# Designing a minibinder against an EVE domain-containing protein

The target is an EVE domain-containing protein from Lactobacillales; the sequence may cover just one domain. The binding site spans several strands and neighbouring loops, with exposed hydrophobic side chains among charged ones. No assay stands behind what follows: all structures and binding outcomes are a model's predictions.

Target sequence: MNYWIIPSNPKFYNTKDAFKDLKVVQWQQGRTKSIEIGDIIFIYEGGENQSIIIKSEVIDKDIERHFIDDEPYYVGQQTFNAPWMTLLLIKKYPDNLITFDSLKAVGVKGNIQSPRRIDQKIITQLNL

Starting binder, 63 residues: QIDFESLDLENFTRSEAKRVFREFFRDVDEDGADGEPSEEDRERIRRFARRIRRIYKRRFGFA

In silico complex, binder last:
């Protein structure tokens, strides 16, 4: 089991609204092939918020079809490409609690612009 | 209220399956505080999601 941070851009997807109404979403995997079923995904909302908002579990991956009804939460025009992974809600975090600054303080380096594996030590230090 | 265990999923269209999936998640959430599913509810969701994907693969030839 691995832990990941994945950025979300509210200009393209209303992640908070999706997890308010649903328990699962289908997330584009992109080129990330090392994420496995059972892994934990922390979703980081960029822009003004710059904090972790969601803890989720990967319950499925390598899906060719988008079949979960989360399409209303997509914003604007964007590429909508397979493969998909299914993320199951575990926990919601308040805005400005698990901030970018707090992630840097415990050793996360650079900007969060793509999926990143994180050490379990960071999970423990931030009580994630 | 949908009885998810007795549903005849073999005859569902893609649209009907999407709707049923959404209704299942809303039904599970009705009992949860703050909208966060319990460990037991997460296991129910995993099983249902696995069942839906299995049916999609069988009917439409892909997963």
């Amino acid at each position: 089991m691995n832990y990941w941070i994945i950025p979300s851009n509210p200009k393209f997807y209303n992640t908070k609204d999706a997890f308010k109404d649903l328990k699962v979403v289908q997330w584009q995997q992109g080129r990330t092939k090392s994420i496995e079923i059972g892994d934990i995904i922390f979703i980081y909302e960029g822009g003004e918020n710059q904090s972790i908002i969601i803890k989720s579990e990967v319950i499925d991956k390598d899906i060719e079809r988008h079949f979960i009804d989360d399409e209303p939460y997509y914003v604007g025009q964007q590429t909508f490409n397979a493969p998909w992974m299914t993320l199951l809600l575990i926990k919601k975090y308040p805005d400005n609690l698990i901030t970018f600054d707090s992630l840097k303080a415990v050793g996360v380096k650079g900007n969060i612009q793509s999926p990143r594996r994180i050490d379990q030590k960071i999970i423990t230090q931030l009580n994630l | 209220q949908i009885d998810f265990e007795s549903l005849d999923l073999e005859n569902f269209t893609r649209s009907e399956a999407k709707r049923v999936f959404r209704e299942f998640f809303r039904d599970v959430d009705e009992d949860g505080a703050d909208g966060e599913p319990s460990e037991e509810d997460r296991e129910r969701i995993r099983r249902f999601a696995r069942r839906i994907r299995r049916i999609y693969k069988r009917r439409f030839g892909f997963a």

The binder presents two helices and their connecting loop. Each candidate is compared with the reference, the best design so far, and all mutations are in the binder.

## The helix faces

The first candidate is F25M+I45M. Binder Phe25 rests on target Val24, and Ile45 on target Lys23 and Leu88. It comes out behind in the prediction. Met25 moves to target Leu22, while Met45 keeps only Leu88. Flexible methionines may fill these spaces less snugly.

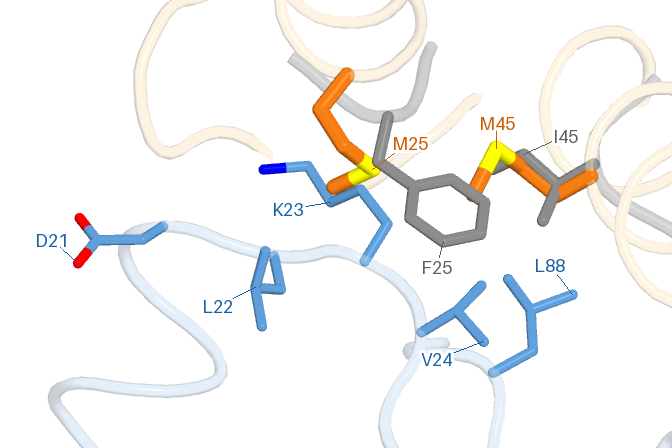
F25M+I45M near target Leu22, Lys23, Val24 and Leu88, with old side chains gray, new ones orange and target residues blue. Throughout, dashed lines are the polar contacts of just the one model drawn; the text goes by what most predictions agree on, which may be fewer bonds.

D34N+R46L changes Asp34, which grazes target Lys92, and Arg46, which forms a salt bridge with target Glu57 and lies against Ile59 and Leu88. The pair is predicted to be damaging, and no reliable pose emerges. Leucine cannot pair with glutamate, a plausible cause.

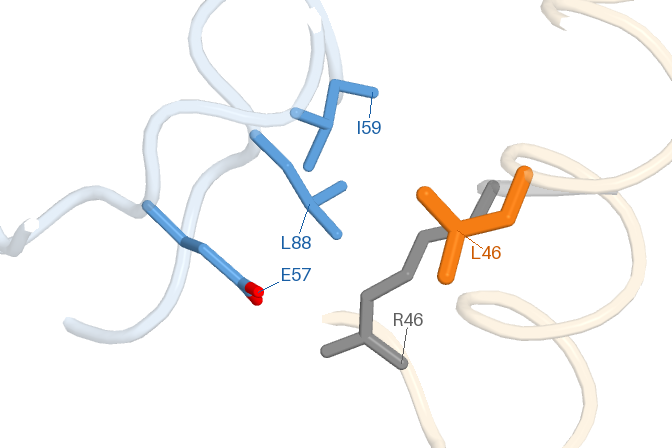
R46L with target Glu57, Ile59 and Leu88.

In R14K+R22K, Arg14 sits near the like-charged target Arg65, while Arg22 contacts target Leu22, Asp69 and Tyr73. The prediction is essentially unchanged, and the reference stays. Lys14 remains near Arg65, and Lys22 keeps the Asp69 salt bridge without the hydrogen bonds, suggesting that those bonds are dispensable.

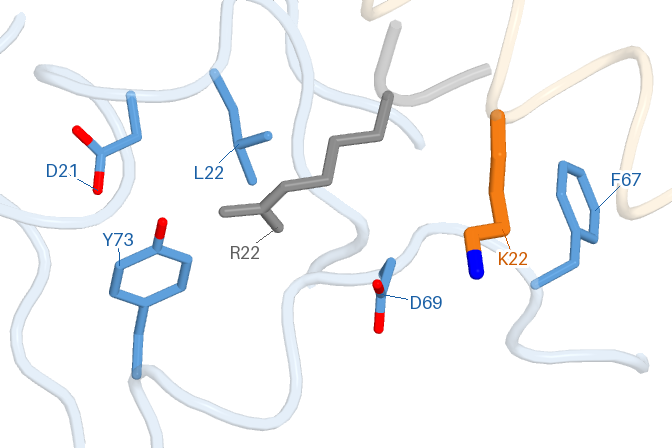
R22K with target Leu22, Asp69 and Tyr73.

## The connecting loop and its flanks

E36Q+R42H replaces Glu36, which touches target Lys91 and hydrogen-bonds to the Lys92 backbone, and Arg42, which covers target Leu88 and Ile90. This candidate falls far behind in the prediction, with no dependable placement. Losing charge beside the lysines or reach across the strand could be responsible.

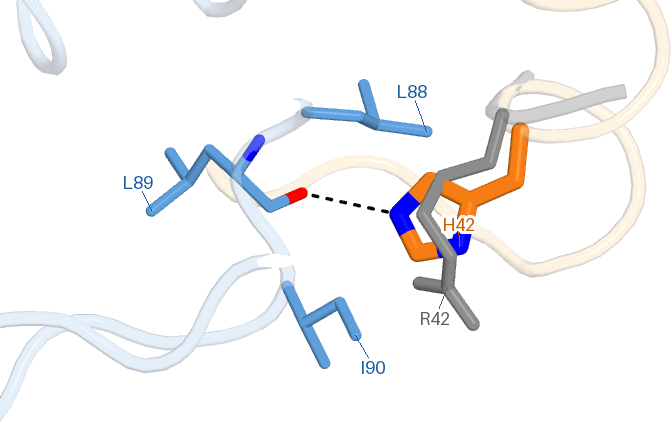
R42H with target Leu88, Leu89 and Ile90.

F25L+D29N alters Phe25, on target Val24, and Asp29, salt-bridged to target Lys23. It is predicted to be advantageous and becomes the reference. The pose shifts: Leu25 reaches target Phe67 and Ile68, and Asn29 touches Leu22 and hydrogen-bonds to the backbone of Lys23 and Val24. Unlike aspartate, asparagine can donate hydrogen bonds as well as accept them, which may suit this exposed backbone.

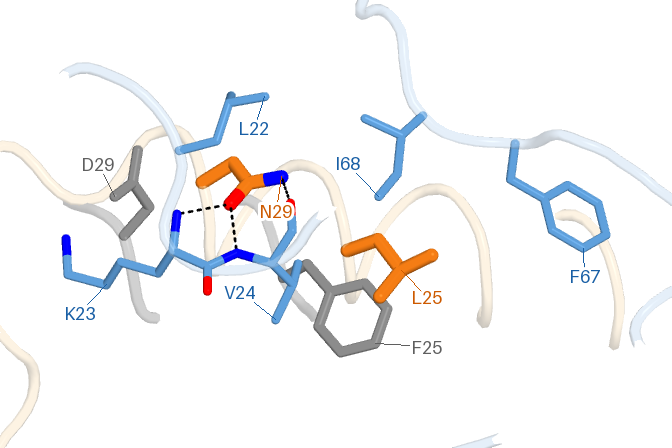
F25L+D29N with target Leu22, Lys23, Val24, Phe67 and Ile68, the old binder laid onto the new pose.

Next comes F21Y+D34G+G35R. Phe21 lies on target Phe67, Asp34 has no lasting contact, and Gly35 brushes target Lys23, Leu89 and Lys92. The candidate comes out ahead in the prediction and is carried forward. Tyr21 keeps Phe67, adds target Ile63 and hydrogen-bonds to Asp60, while the Gly34 backbone bonds to target Lys20 and Lys92. These gains may outweigh placing Arg35 beside the positive target Lys23.

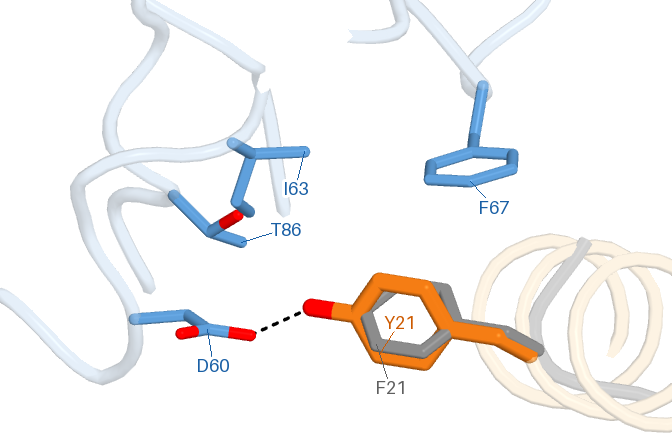
F21Y with target Asp60, Ile63, Phe67 and Thr86.

## The strands and the acidic patch

R42H+R53K exchanges two arginines. Arg42 now pairs with target Glu57 besides covering Leu88 and Ile90; Arg53 pairs with target Asp60 and Asp62 and touches Ile37 and Lys61. The exchange is predicted to be damaging. His42 keeps its packing but only hydrogen-bonds to Glu57, and Lys53 loses Asp62 and Ile37. Arginine's broad charged head probably serves several partners better. Histidine at 42 evidently allows a pose, at least in this background.

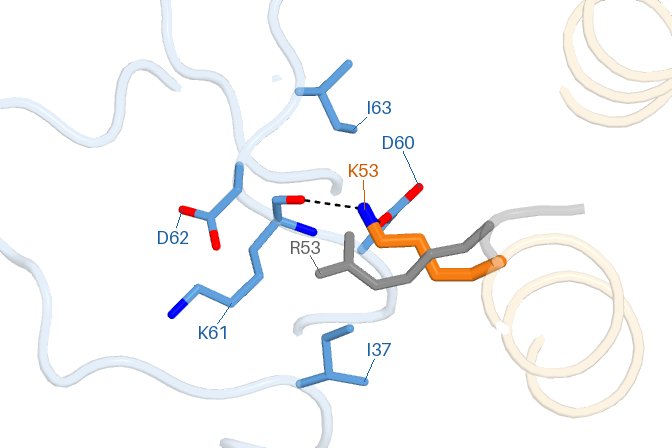
R53K with target Ile37, Asp60, Lys61 and Asp62.

In K18M+E36M+A49V, Lys18 lies against target Arg65 and Phe67, Glu36 meets target Lys91 and Lys92, and Ala49 scarcely reaches target Ile59. The prediction puts this candidate ahead, making it the reference. Met18 keeps Phe67 without the charge repulsion, Met36 spreads over target Leu89 and both lysines, and Val49 fills the space by Ile59 and Asp60. Added hydrophobic packing likely helps, although binder Gly34 loses its hydrogen bonds.

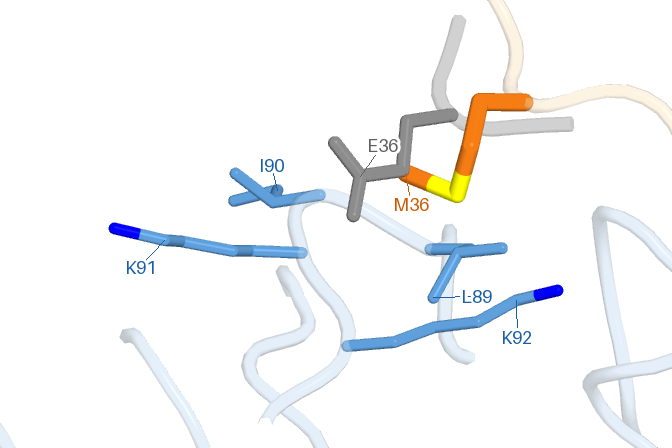
E36M with target Leu89, Lys91 and Lys92.

L25Y+R35M+R42Y changes Leu25, on target Val24, Phe67 and Ile68; Arg35, against target Lys23; and Arg42, on target Leu88 and Ile90. The set is predicted to be tolerated, and the reference stays. Tyr25 adds target Thr86, Met35 removes a like-charge pairing, and Tyr42 adds packing and a backbone hydrogen bond at target Leu89. Two binder backbone bonds to Lys23 disappear, perhaps cancelling the gains.

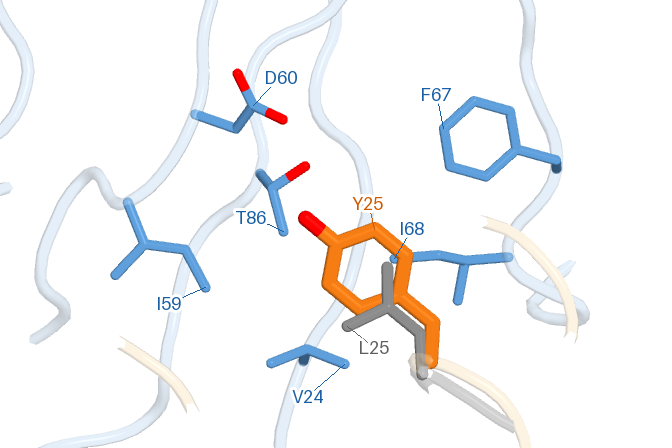
L25Y with target Val24, Phe67, Ile68 and Thr86.

## Around target Lys23, Val24 and Leu88

G32A+A33G+A63R involves Gly32, whose backbone bonds to target Lys23; Ala33, which skims target Asp21 and Lys23; and Ala63, which has no steady partner. It finishes level in the prediction and is not kept. Ala32 trades the bond for packing on Lys23, apparently an even exchange, while Gly33 and Arg63 stay unengaged.

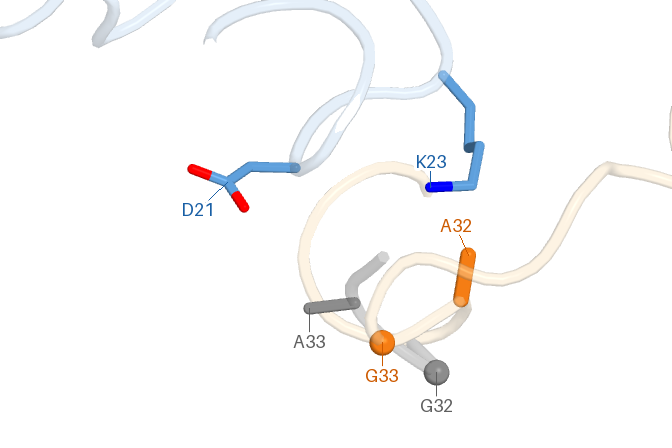
G32A+A33G with target Asp21 and Lys23.

Y21F+I45L+R46D replaces Tyr21, which contacts target Asp60 and Phe67; Ile45, on target Leu88; and Arg46, paired with target Glu57. It comes out behind in the prediction. Leu45 gains target Val24 and Ile59, but Phe21 cannot bond to Asp60 and Asp46 disengages. The two lost polar links are likely costs, and an acid is a poor match for Glu57.

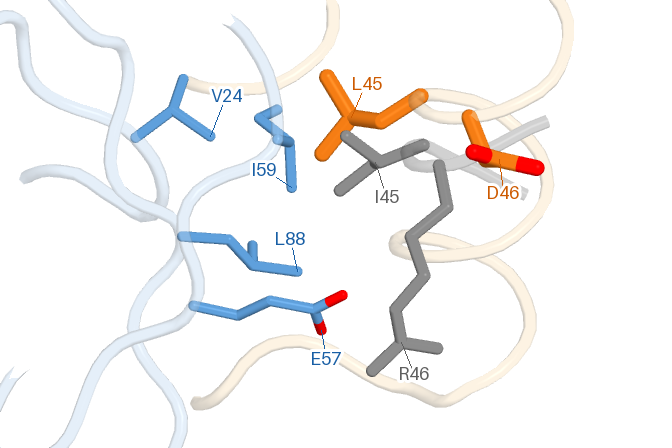
I45L+R46D with target Val24, Glu57, Ile59 and Leu88.

L25A+N29Y changes Leu25, on target Val24, Phe67 and Ile68, and Asn29, bonded to the backbone of target Lys23 and Val24. This is predicted to be severely damaging, leaving the binder's placement uncertain. Alanine probably underfills the hydrophobic patch, and tyrosine may be too bulky to reproduce the amide's bonds.

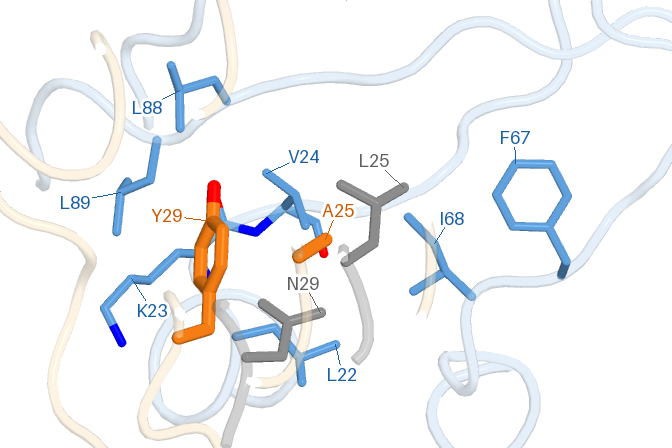
L25A+N29Y with target Lys23, Val24, Phe67 and Ile68, the candidate laid onto the earlier design's pose.

R22W+N29F replaces Arg22, now resting on target Phe67, and the same backbone-bonded Asn29. The candidate lands far behind in the prediction. Trp22 adds target Ile68, while Phe29 lies on Lys23 and Val24 without hydrogen bonds. Both candidates with an aromatic at 29 fare badly, implicating the loss of asparagine, though neither isolates it.

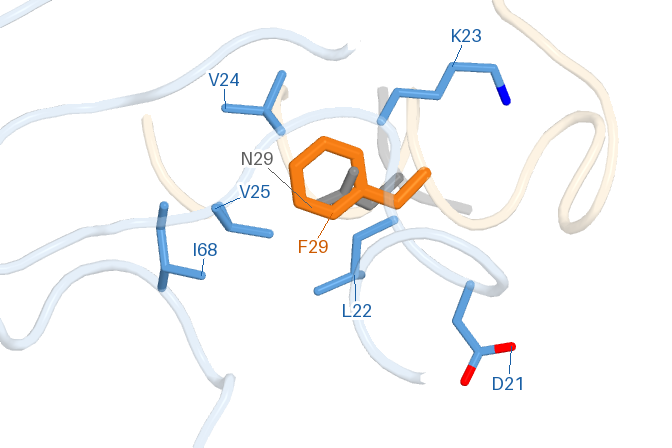
N29F with target Leu22, Lys23 and Val24.

## The periphery and the helix contacts

Q1S+R26I+A63Q changes three residues with no steady target contact. It is predicted to be advantageous and becomes the reference. The new residues also stay clear, so their contacts do not explain the gain. Elsewhere, binder Tyr21 adds packing on target Asp60 and a hydrogen bond to Thr86, and binder Lys57 bonds to the backbone of target Asp62, suggesting an indirect effect.

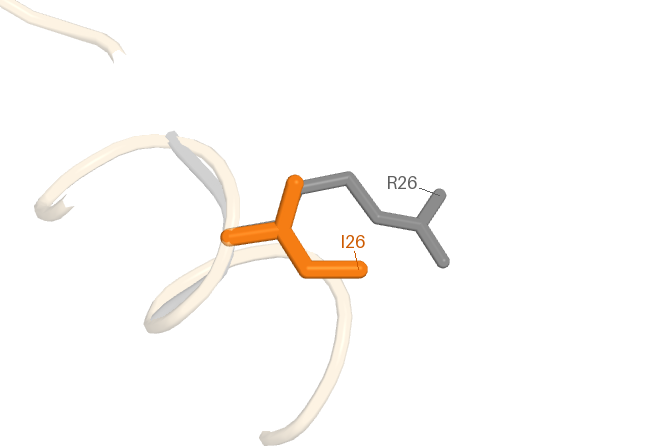
R26I, with no target residue close enough to be drawn.

In E16Q+M18K+I45A, Glu16 has no lasting partner, Met18 touches target Phe67 and Ile45 touches target Leu88. The prediction places it behind. Gln16 stays free and Ala45 still reaches Leu88, but Lys18 leaves Phe67 and sits near target Arg65. Renewed repulsion and a smaller side chain at 45 may both contribute.

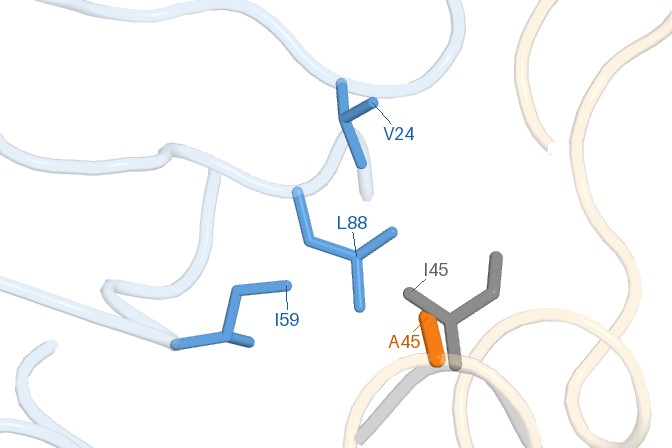
I45A with target Val24, Ile59 and Leu88.

G32A+R42K+K57R alters Gly32, bonded to target Lys23; Arg42, on target Leu88 and Ile90; and Lys57, bonded to the backbone of target Asp62. The combination is predicted to be damaging. Ala32 keeps its bond, but Lys42 loses Ile90, Arg57 disengages, and two other binder backbone bonds to Lys23 vanish. Preserving charge seems insufficient when side-chain shape changes.

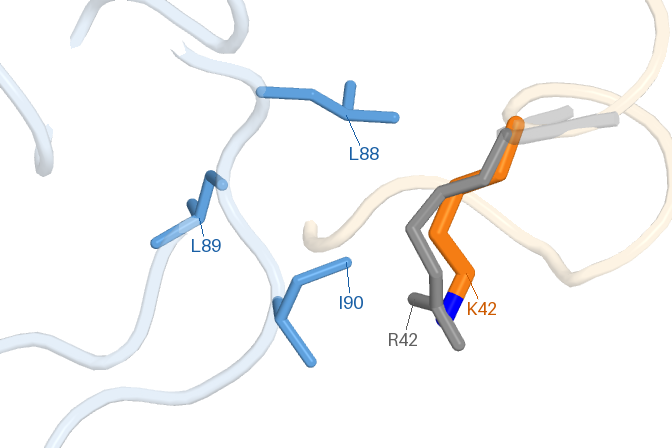
R42K with target Leu88, Leu89 and Ile90.

## What the target wants

The best design is the Q1S+R26I+A63Q candidate, which also carries F25L+D29N, F21Y+D34G+G35R and K18M+E36M+A49V. It comes out far ahead of the start in the prediction, with a confidently modelled interface.

Final binder: SIDFESLDLENFTRSEAMRVYREFLIDVNEDGAGRMPSEEDRERIRRFVRRIRRIYKRRFGFQ

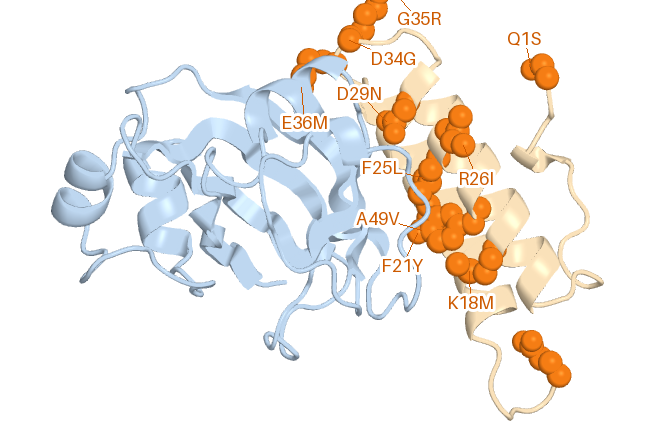
The final complex, with the target pale blue, the binder pale orange and side chains that differ from the start as orange spheres.

Every candidate combines mutations, so preferences at single positions are inferences. On the first helix, the predictions favor Met18, Tyr21 and Leu25 around target Phe67, with Leu25 extending to Val24 and Ile68 and the Tyr21 hydroxyl reaching Asp60 and Thr86. They favor a small amide, Asn29, against the backbone of target Lys23 and Val24.

In the loop and second helix, they favor packing by Met36, Arg42, Ile45 and Val49 over target Ile59 and the stretch from Leu88 to Lys92. Positive side chains suit the acidic edge: Arg46 for target Glu57, Arg53 for Asp60 and Lys57 for the Asp62 backbone.

The predictions argue against aromatics at binder position 29, alanine at 25 or 45, lysine at 18 beside target Arg65, and leucine or aspartate at 46. Even swaps between arginine and lysine at 42, 53 and 57 appear only in candidates predicted to bind less well.